Researcher: The target is a DsrE family protein from a Clostridiaceae bacterium: MKENYRKVIFHIDEIEKWTVLLANLGNLLVDQTTTGWSVDVLVNGAAAKVFKNNLKDDLYIEKMAVLSDQGVKFTVCNNSLRGLTIAPADLPAFLTVVPTGVVYLVQQQADGYAYIKP

The starting binder is a nanobody: QVQLVESGGGLVQAGGSLRLSCAASGSILEIYLAGWYRQAPGKERELVAAILRSGRLYYADSVKGRFTISRDNAKNTVYLQMNSLKPEDTAVYYCNFDAVIKVGTRTGVQDYWGKGTPVTVSS

Predicted starting complex, target first:
Amino acid sequence: MKENYRKVIFHIDEIEKWTVLLANLGNLLVDQTTTGWSVDVLVNGAAAKVFKNNLKDDLYIEKMAVLSDQGVKFTVCNNSLRGLTIAPADLPAFLTVVPTGVVYLVQQQADGYAYIKP
Amino acid sequence: QVQLVESGGGLVQAGGSLRLSCAASGSILEIYLAGWYRQAPGKERELVAAILRSGRLYYADSVKGRFTISRDNAKNTVYLQMNSLKPEDTAVYYCNFDAVIKVGTRTGVQDYWGKGTPVTVSS
Repeated sequence: MKENYRKVIFHIDEIEKWTVLLANLGNLLVDQTTTGWSVDVLVNGAAAKVFKNNLKDDLYIEKMAVLSDQGVKFTVCNNSLRGLTIAPADLPAFLTVVPTGVVYLVQQQADGYAYIKP
Repeated sequence: QVQLVESGGGLVQAGGSLRLSCAASGSILEIYLAGWYRQAPGKERELVAAILRSGRLYYADSVKGRFTISRDNAKNTVYLQMNSLKPEDTAVYYCNFDAVIKVGTRTGVQDYWGKGTPVTVSS
């Protein structure tokens, strides 16, 4: 029997969705049925604004850093960074930059990732 | 089980001071983010002050210079010193801790909220 949904990718492209996304990730990690799951996040569009110099958004960065320590993989679309004039060198170390976010989403889903957009 | 208990609220005249306390009880956890929120009637809950993992402090513009957040790690307690209080500071104040927790053989993250402590500032 083929394993389903042991891999999940969350997609965030709206800045106002960070609170609910981070809550969903926390809930997923404490659920007993998700032991061993691969958990991935793609950030693109306006949601990437969280990585600009904004003191309030540092709270979200702190939550992401702790979730990354727990095994969540955060990725960000390079096209979005360029559109927002964010240098990759200014990003938190836990982020992985991918060239094109939508291509990454297609690749991960083809590799068996469930897709969730909060 | 982790529980947060707020104290120190109440009725105060404008220009006065209050000190809110929030103590975590239960198992010892890593608390990586602690903060105070407030919600006035008919308004959305807003972040007032926070202590980040690095020790950096955040304050909402409306409270800068009047409010001070601090933490006593030995007591797992966070404080909000509120000076020069104004009627517009009237709200229910909630403390929030974000923590790393142990779930079986793995770790997870969870946030915890206090029940809220009312603060009324009369003119």

Where does it sit?

Modeller: Against a mostly helical surface. CDR1 and CDR2 meet the target between L55 and D69, while CDR3 reaches from K63, V66, L67 and Q70 across to L29, V30 and the loop residue T34. Numbering is sequential along each chain, with no antibody scheme. Every structure here, and every gain, loss or tie, is a computed estimate rather than a measurement.

Researcher: Each mutant is compared with its parent, the best design so far. What does Y32S/L52I do? In CDR1, Y32 rests against the target's E62, K63 and V66, and in CDR2, L52 meets its D58 and L59.

Modeller: The mutant ranks worse and has no reliable placement on the target. Serine may leave a gap where the ring covered the helix, but the branched isoleucine could also be responsible.

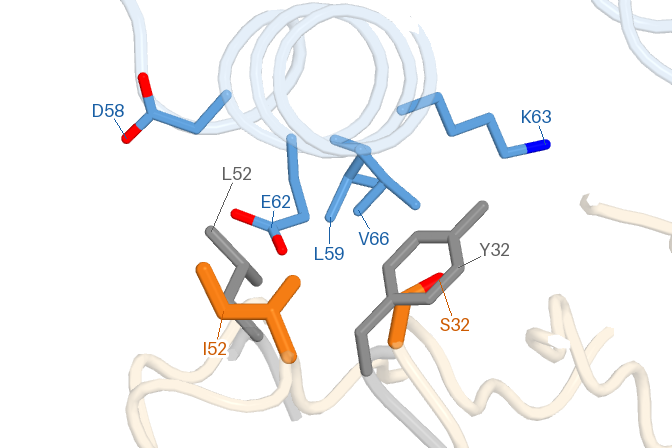
Y32S/L52I near target E62, K63, V66, D58 and L59, with old side chains gray, new ones orange and target residues blue. Here and below, any dashes link polar atoms that lie close in one sampled model; the discussion ignores those that don't recur across predictions.

Researcher: And R53F/Y58D in CDR2? R53 forms a salt bridge with target D69, and Y58 lies against target L55 and K56.

Modeller: Predicted affinity falls steeply, and the binding geometry becomes uncertain. A bulky ring may fit poorly at 53, or the new aspartate may be repelled by acidic target residues such as D57 and D58.

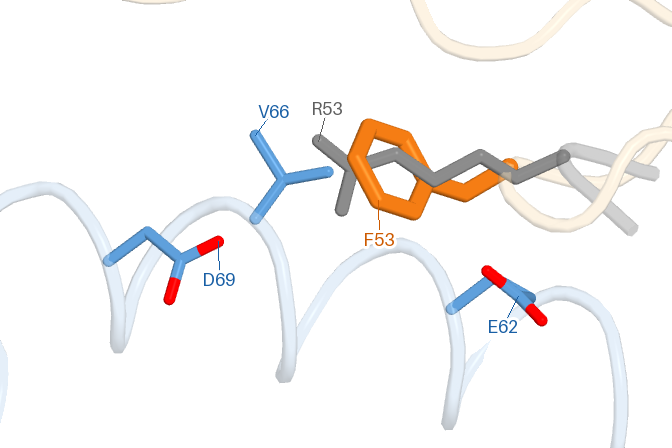
R53F with target E62, V66 and D69.

Researcher: What about R53W/V103W, replacing the same arginine and a CDR3 valine that touches target V30?

Modeller: It ranks far worse, again without a trustworthy model of the complex. Either tryptophan could be too large for its site.

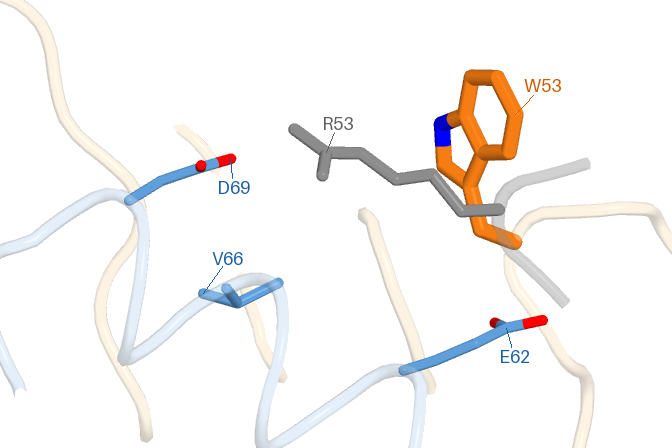
R53W beside target E62, V66 and D69.

Researcher: In CDR3, V100 grazes target V66 and Q70, and Q110 grazes target N27 and V30. How does V100L/Q110K fare?

Modeller: Predicted affinity rises, so this becomes the parent. L100 only brushes V66 and K110 only brushes N27, which leaves the gain unexplained.

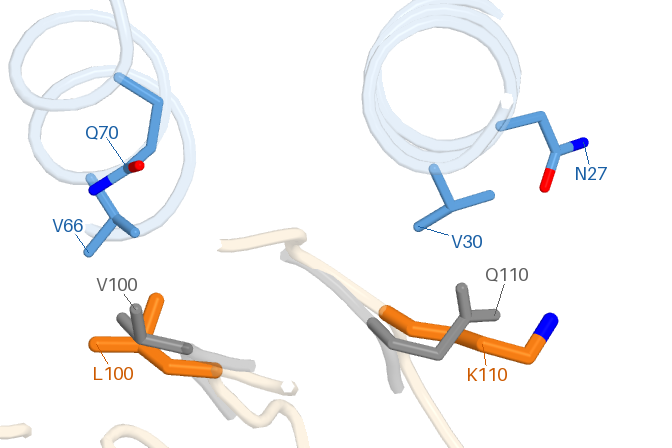
V100L/Q110K with target N27, V30, V66 and Q70.

Researcher: Take D98P/L100N. D98, in CDR3, lies against target K63 in a salt bridge, and L100 has that light touch on target V66.

Modeller: The mutant ranks much worse, with no dependable docked position. Proline restricts the backbone and might distort CDR3, though the polar asparagine could contribute too.

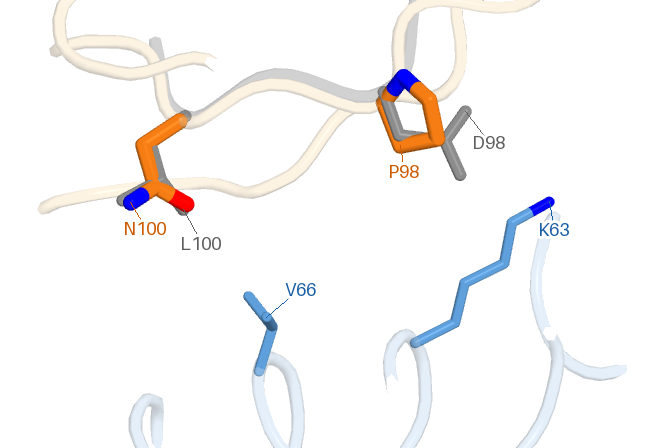
D98P/L100N near target K63 and V66.

Researcher: What about D98M alone, replacing that partner of target K63?

Modeller: Predicted affinity rises sharply, and this is the new parent. M98 nestles against the target's K63, V66 and L67. Covering those hydrophobic residues and the lysine's carbon chain is probably worth more than the charge pair. The nanobody also shifts: N96 gains a hydrogen bond to target K63, L33 moves from target L59 to E62, and R56 loses a salt bridge with target D58.

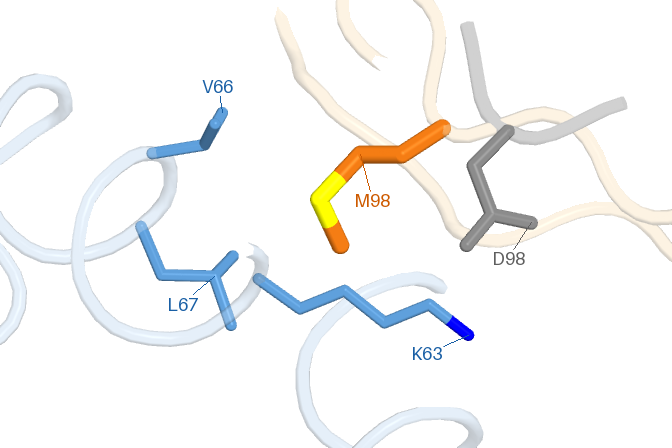
D98M with target K63, V66 and L67.

Researcher: How about L33Y/R53H? L33, in CDR1, now contacts target E62 and K63, and R53 still pairs with target D69.

Modeller: It ranks far below the parent. Y33 meets L59 and K63, while H53 lies against V66 without the salt bridge. Either ring may be an awkward fit along this helix.

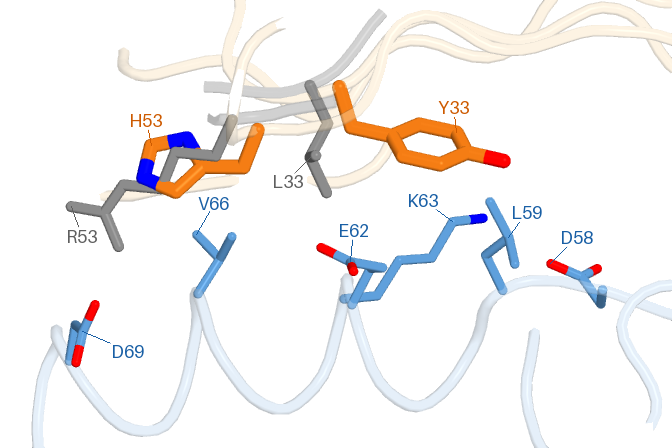
L33Y/R53H with target L59, E62, K63, V66 and D69.

Researcher: And N96V/R106S in CDR3? N96 hydrogen-bonds to target K63. R106 bonds to the target backbone at L29 and D31, and both bonds to and leans on T35.

Modeller: There is a large fall in predicted affinity. V96 makes no lasting contact, S106 just skims T35, and the binder shifts so that L33 and M98 leave K63. Losing hydrogen bonds at two separate places likely loosens the fit, though their shares are unknown.

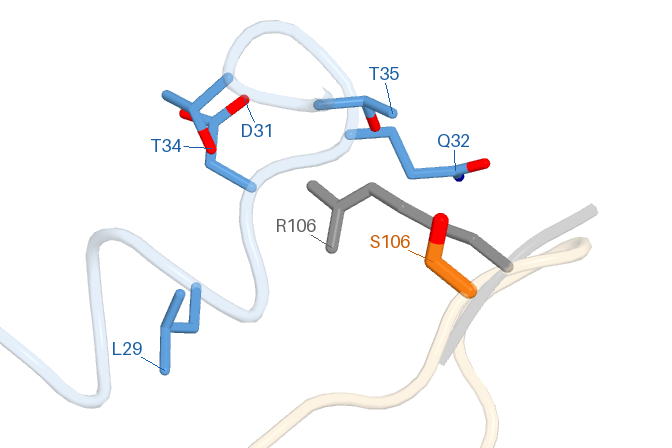
R106S near target L29, D31, Q32, T34 and T35.

Researcher: What does Y32M/A50Q do? Y32 now touches target V66, and A50, in CDR2, touches target L59.

Modeller: It ranks worse. M32 keeps V66, and Q50 keeps L59 while adding a hydrogen bond to the target's L55 backbone. With only scattered changes elsewhere, the contacts offer no clear cause.

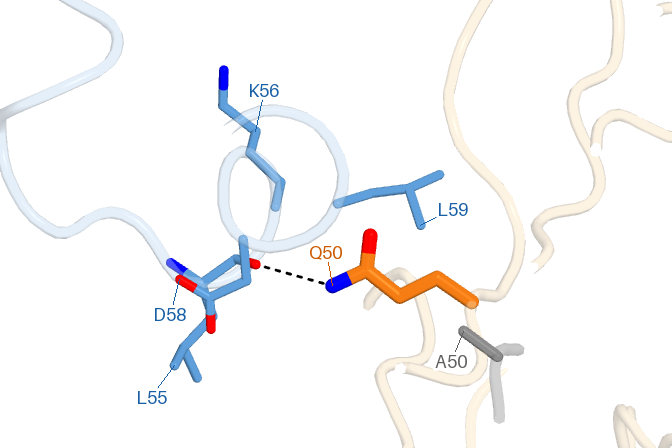
A50Q with target L55, K56, D58 and L59.

Researcher: Consider I101L/R106D. In CDR3, I101 sits against target V30, and R106 has its hydrogen bonds to target L29, D31 and T35.

Modeller: Predicted affinity falls. L101 makes only glancing contact with V30, as does D106 with T35. Aspartate lacks arginine's reach and cannot donate hydrogen bonds to backbone carbonyls, a plausible cause alongside the looser fit at 101.

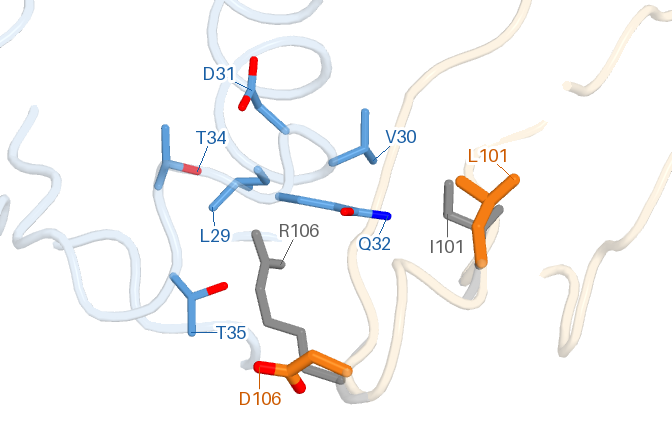
I101L/R106D with target L29, V30, D31 and T35.

Researcher: And Y58N/K110S? The binder's Y58 has no persistent contact in this parent, while K110 lies over target G26 and V30 and hydrogen-bonds to N27.

Modeller: The ranking is essentially unchanged, so the parent stays. N58 is also out of contact, and S110 sits against G26 and bonds to its backbone. One polar contact may simply substitute for another.

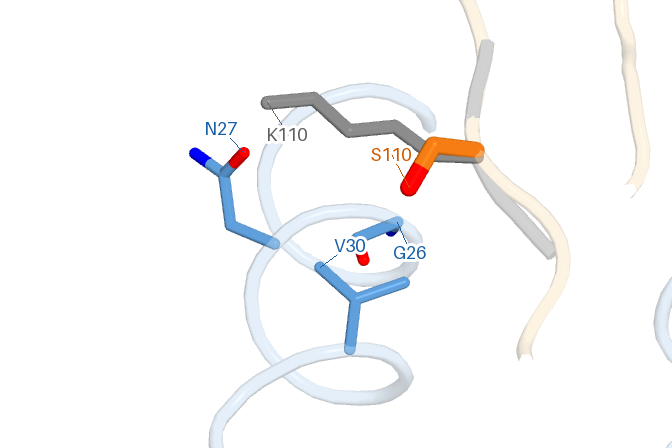
K110S with target G26, N27 and V30.

Researcher: What about L33F/L52I? L33 meets target E62 and K63, and L52 now meets E62 as well.

Modeller: This ranks worse, although F33 keeps its contacts and adds V66, and I52 keeps E62. Touching more of the target does not guarantee a better fit. Both mutants with L52I and both with a ring at 33 have lost ground, so either could be the cause.

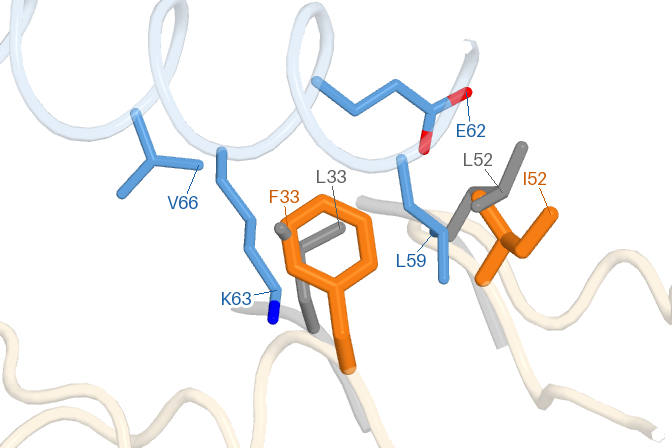
L33F/L52I beside target L59, E62, K63 and V66.

Researcher: Take M98Q, at the methionine covering target K63, V66 and L67.

Modeller: Predicted affinity falls a long way. Q98 retains only a faint contact with K63, and the binder's L33 and N96 lose their hold on that lysine. Glutamine is about as long as methionine but polar, so hydrophobic character seems to be what matters here.

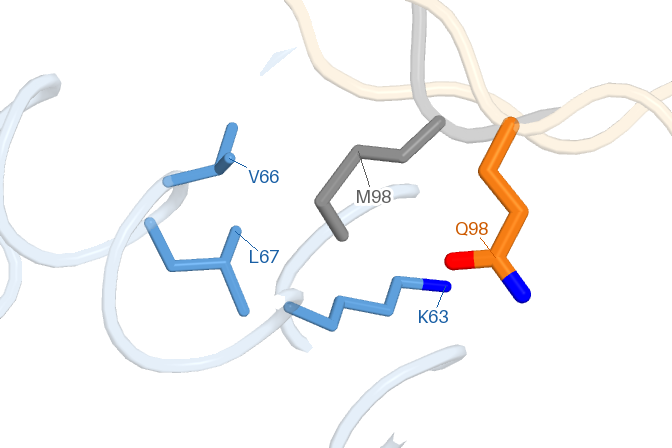
M98Q with target K63, V66 and L67.

Researcher: And V109L, where the CDR3 valine rests on target V66 and Q70?

Modeller: Predicted affinity holds level, and the parent is kept. L109 touches the same residues, so the extra carbon apparently adds little. The binder's R53 also loses its bridge to target D69, hinting that this bridge is dispensable.

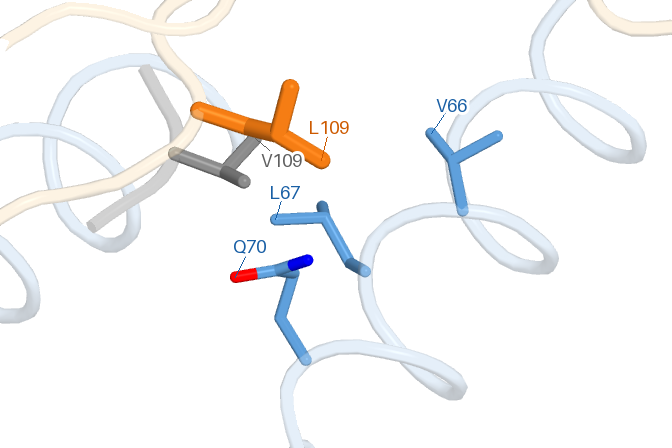
V109L near target V66, L67 and Q70.

Researcher: How does Y32W/L33K fare? Y32 contacts target V66, and L33 contacts target E62 and K63.

Modeller: Far worse in rank, with no credible placement. The lysine would put positive charge near the target's K63, and the tryptophan may crowd the helix, but both explanations are conjecture.

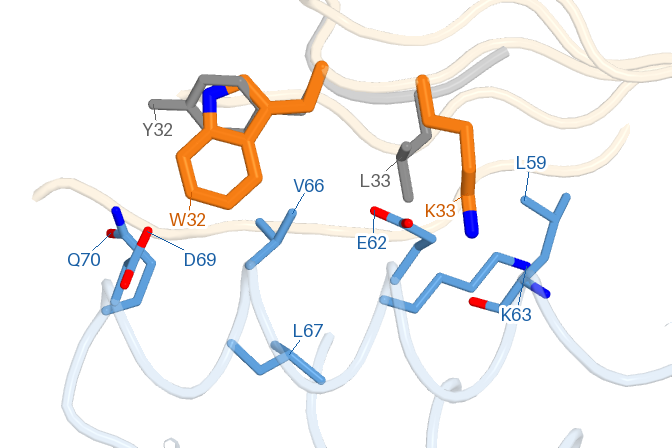
Y32W/L33K laid onto the parent's pose, with target E62, K63 and V66.

Researcher: What about R53S/M98L? R53 pairs with target D69, and M98 covers target K63, V66 and L67.

Modeller: It ranks about even with the parent, which stays. S53 only brushes V66, and L98 covers K63 and V66 but not L67. Unless the mutations offset each other, leucine is an adequate hydrophobic substitute and the salt bridge is optional. The earlier losses involving 53 may therefore reflect ring bulk or the accompanying mutations.

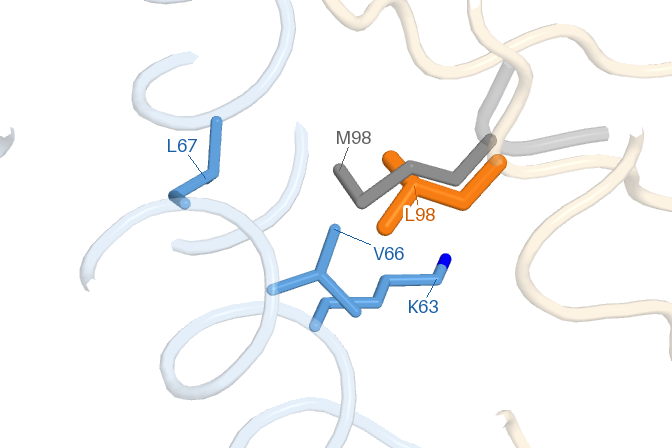
M98L with target K63, V66 and L67.

Researcher: And A34P/L52E? The binder's A34, in CDR1, has no regular contact with the target, and L52 rests against target E62.

Modeller: Predicted affinity rises, and the mutations are kept. P34 makes no steady contact either, and E52 sits close to the like-charged E62, which would normally be unfavorable. Elsewhere, T107 gains a hydrogen bond to target Q70 and A50 leaves target L59. Proline might stiffen CDR1 usefully, but the contacts do not clearly account for the gain.

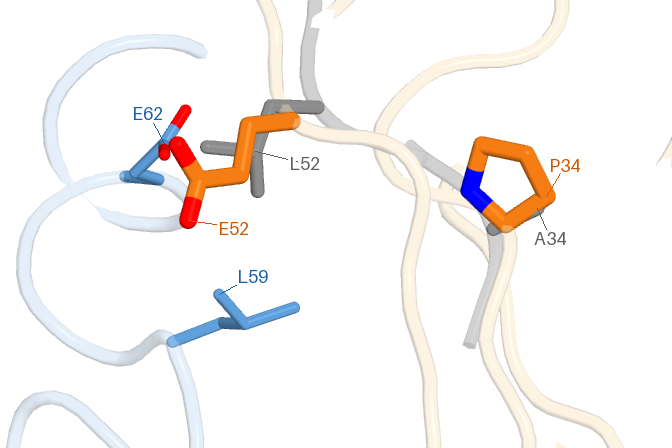
A34P/L52E with target L59 and E62.

Researcher: Which design is best overall?

Modeller: That last one, which carries A34P/L52E/D98M/V100L/Q110K, ranks far better than the start and has a confidently predicted interface: QVQLVESGGGLVQAGGSLRLSCAASGSILEIYLPGWYRQAPGKERELVAAIERSGRLYYADSVKGRFTISRDNAKNTVYLQMNSLKPEDTAVYYCNFMALIKVGTRTGVKDYWGKGTPVTVSS

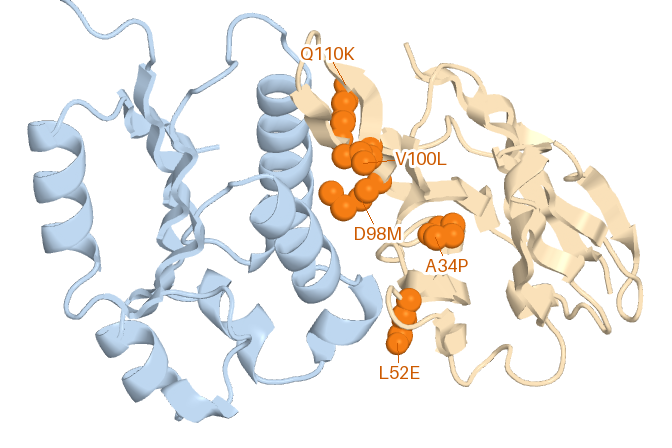
The whole final complex, with the target pale blue, the binder pale orange and side chains that differ from the start as orange spheres.

Researcher: So what does this target want from a binder?

Modeller: Most clearly, the predictions favor a hydrophobic side chain at binder position 98, over target K63, V66 and L67. Methionine far outranks aspartate and glutamine, and leucine appears to serve too. Around it, the best design hydrogen-bonds to target K63 through N96, forms a salt bridge to it through D111, and covers target V66 with Y32 and V109.

Toward the target's loop, I101 and V103 cover its V30, and R106 offers a long hydrogen-bond donor to the L29 and D31 backbone and to T34 and T35. On the other flank, framework residues Y37, R45 and L47 meet the target from D57 to Y60.

The predictions favor keeping Y32, L33 and R106, and avoiding polar residues at 98 and rings at 33 or 53, although only position 98 among these has evidence from single mutations. Leucine at 109 looks tolerated, as does serine at 53 or 110. V100L/Q110K and A34P/L52E are favored only as pairs, so the latter is no reason to place like charges together.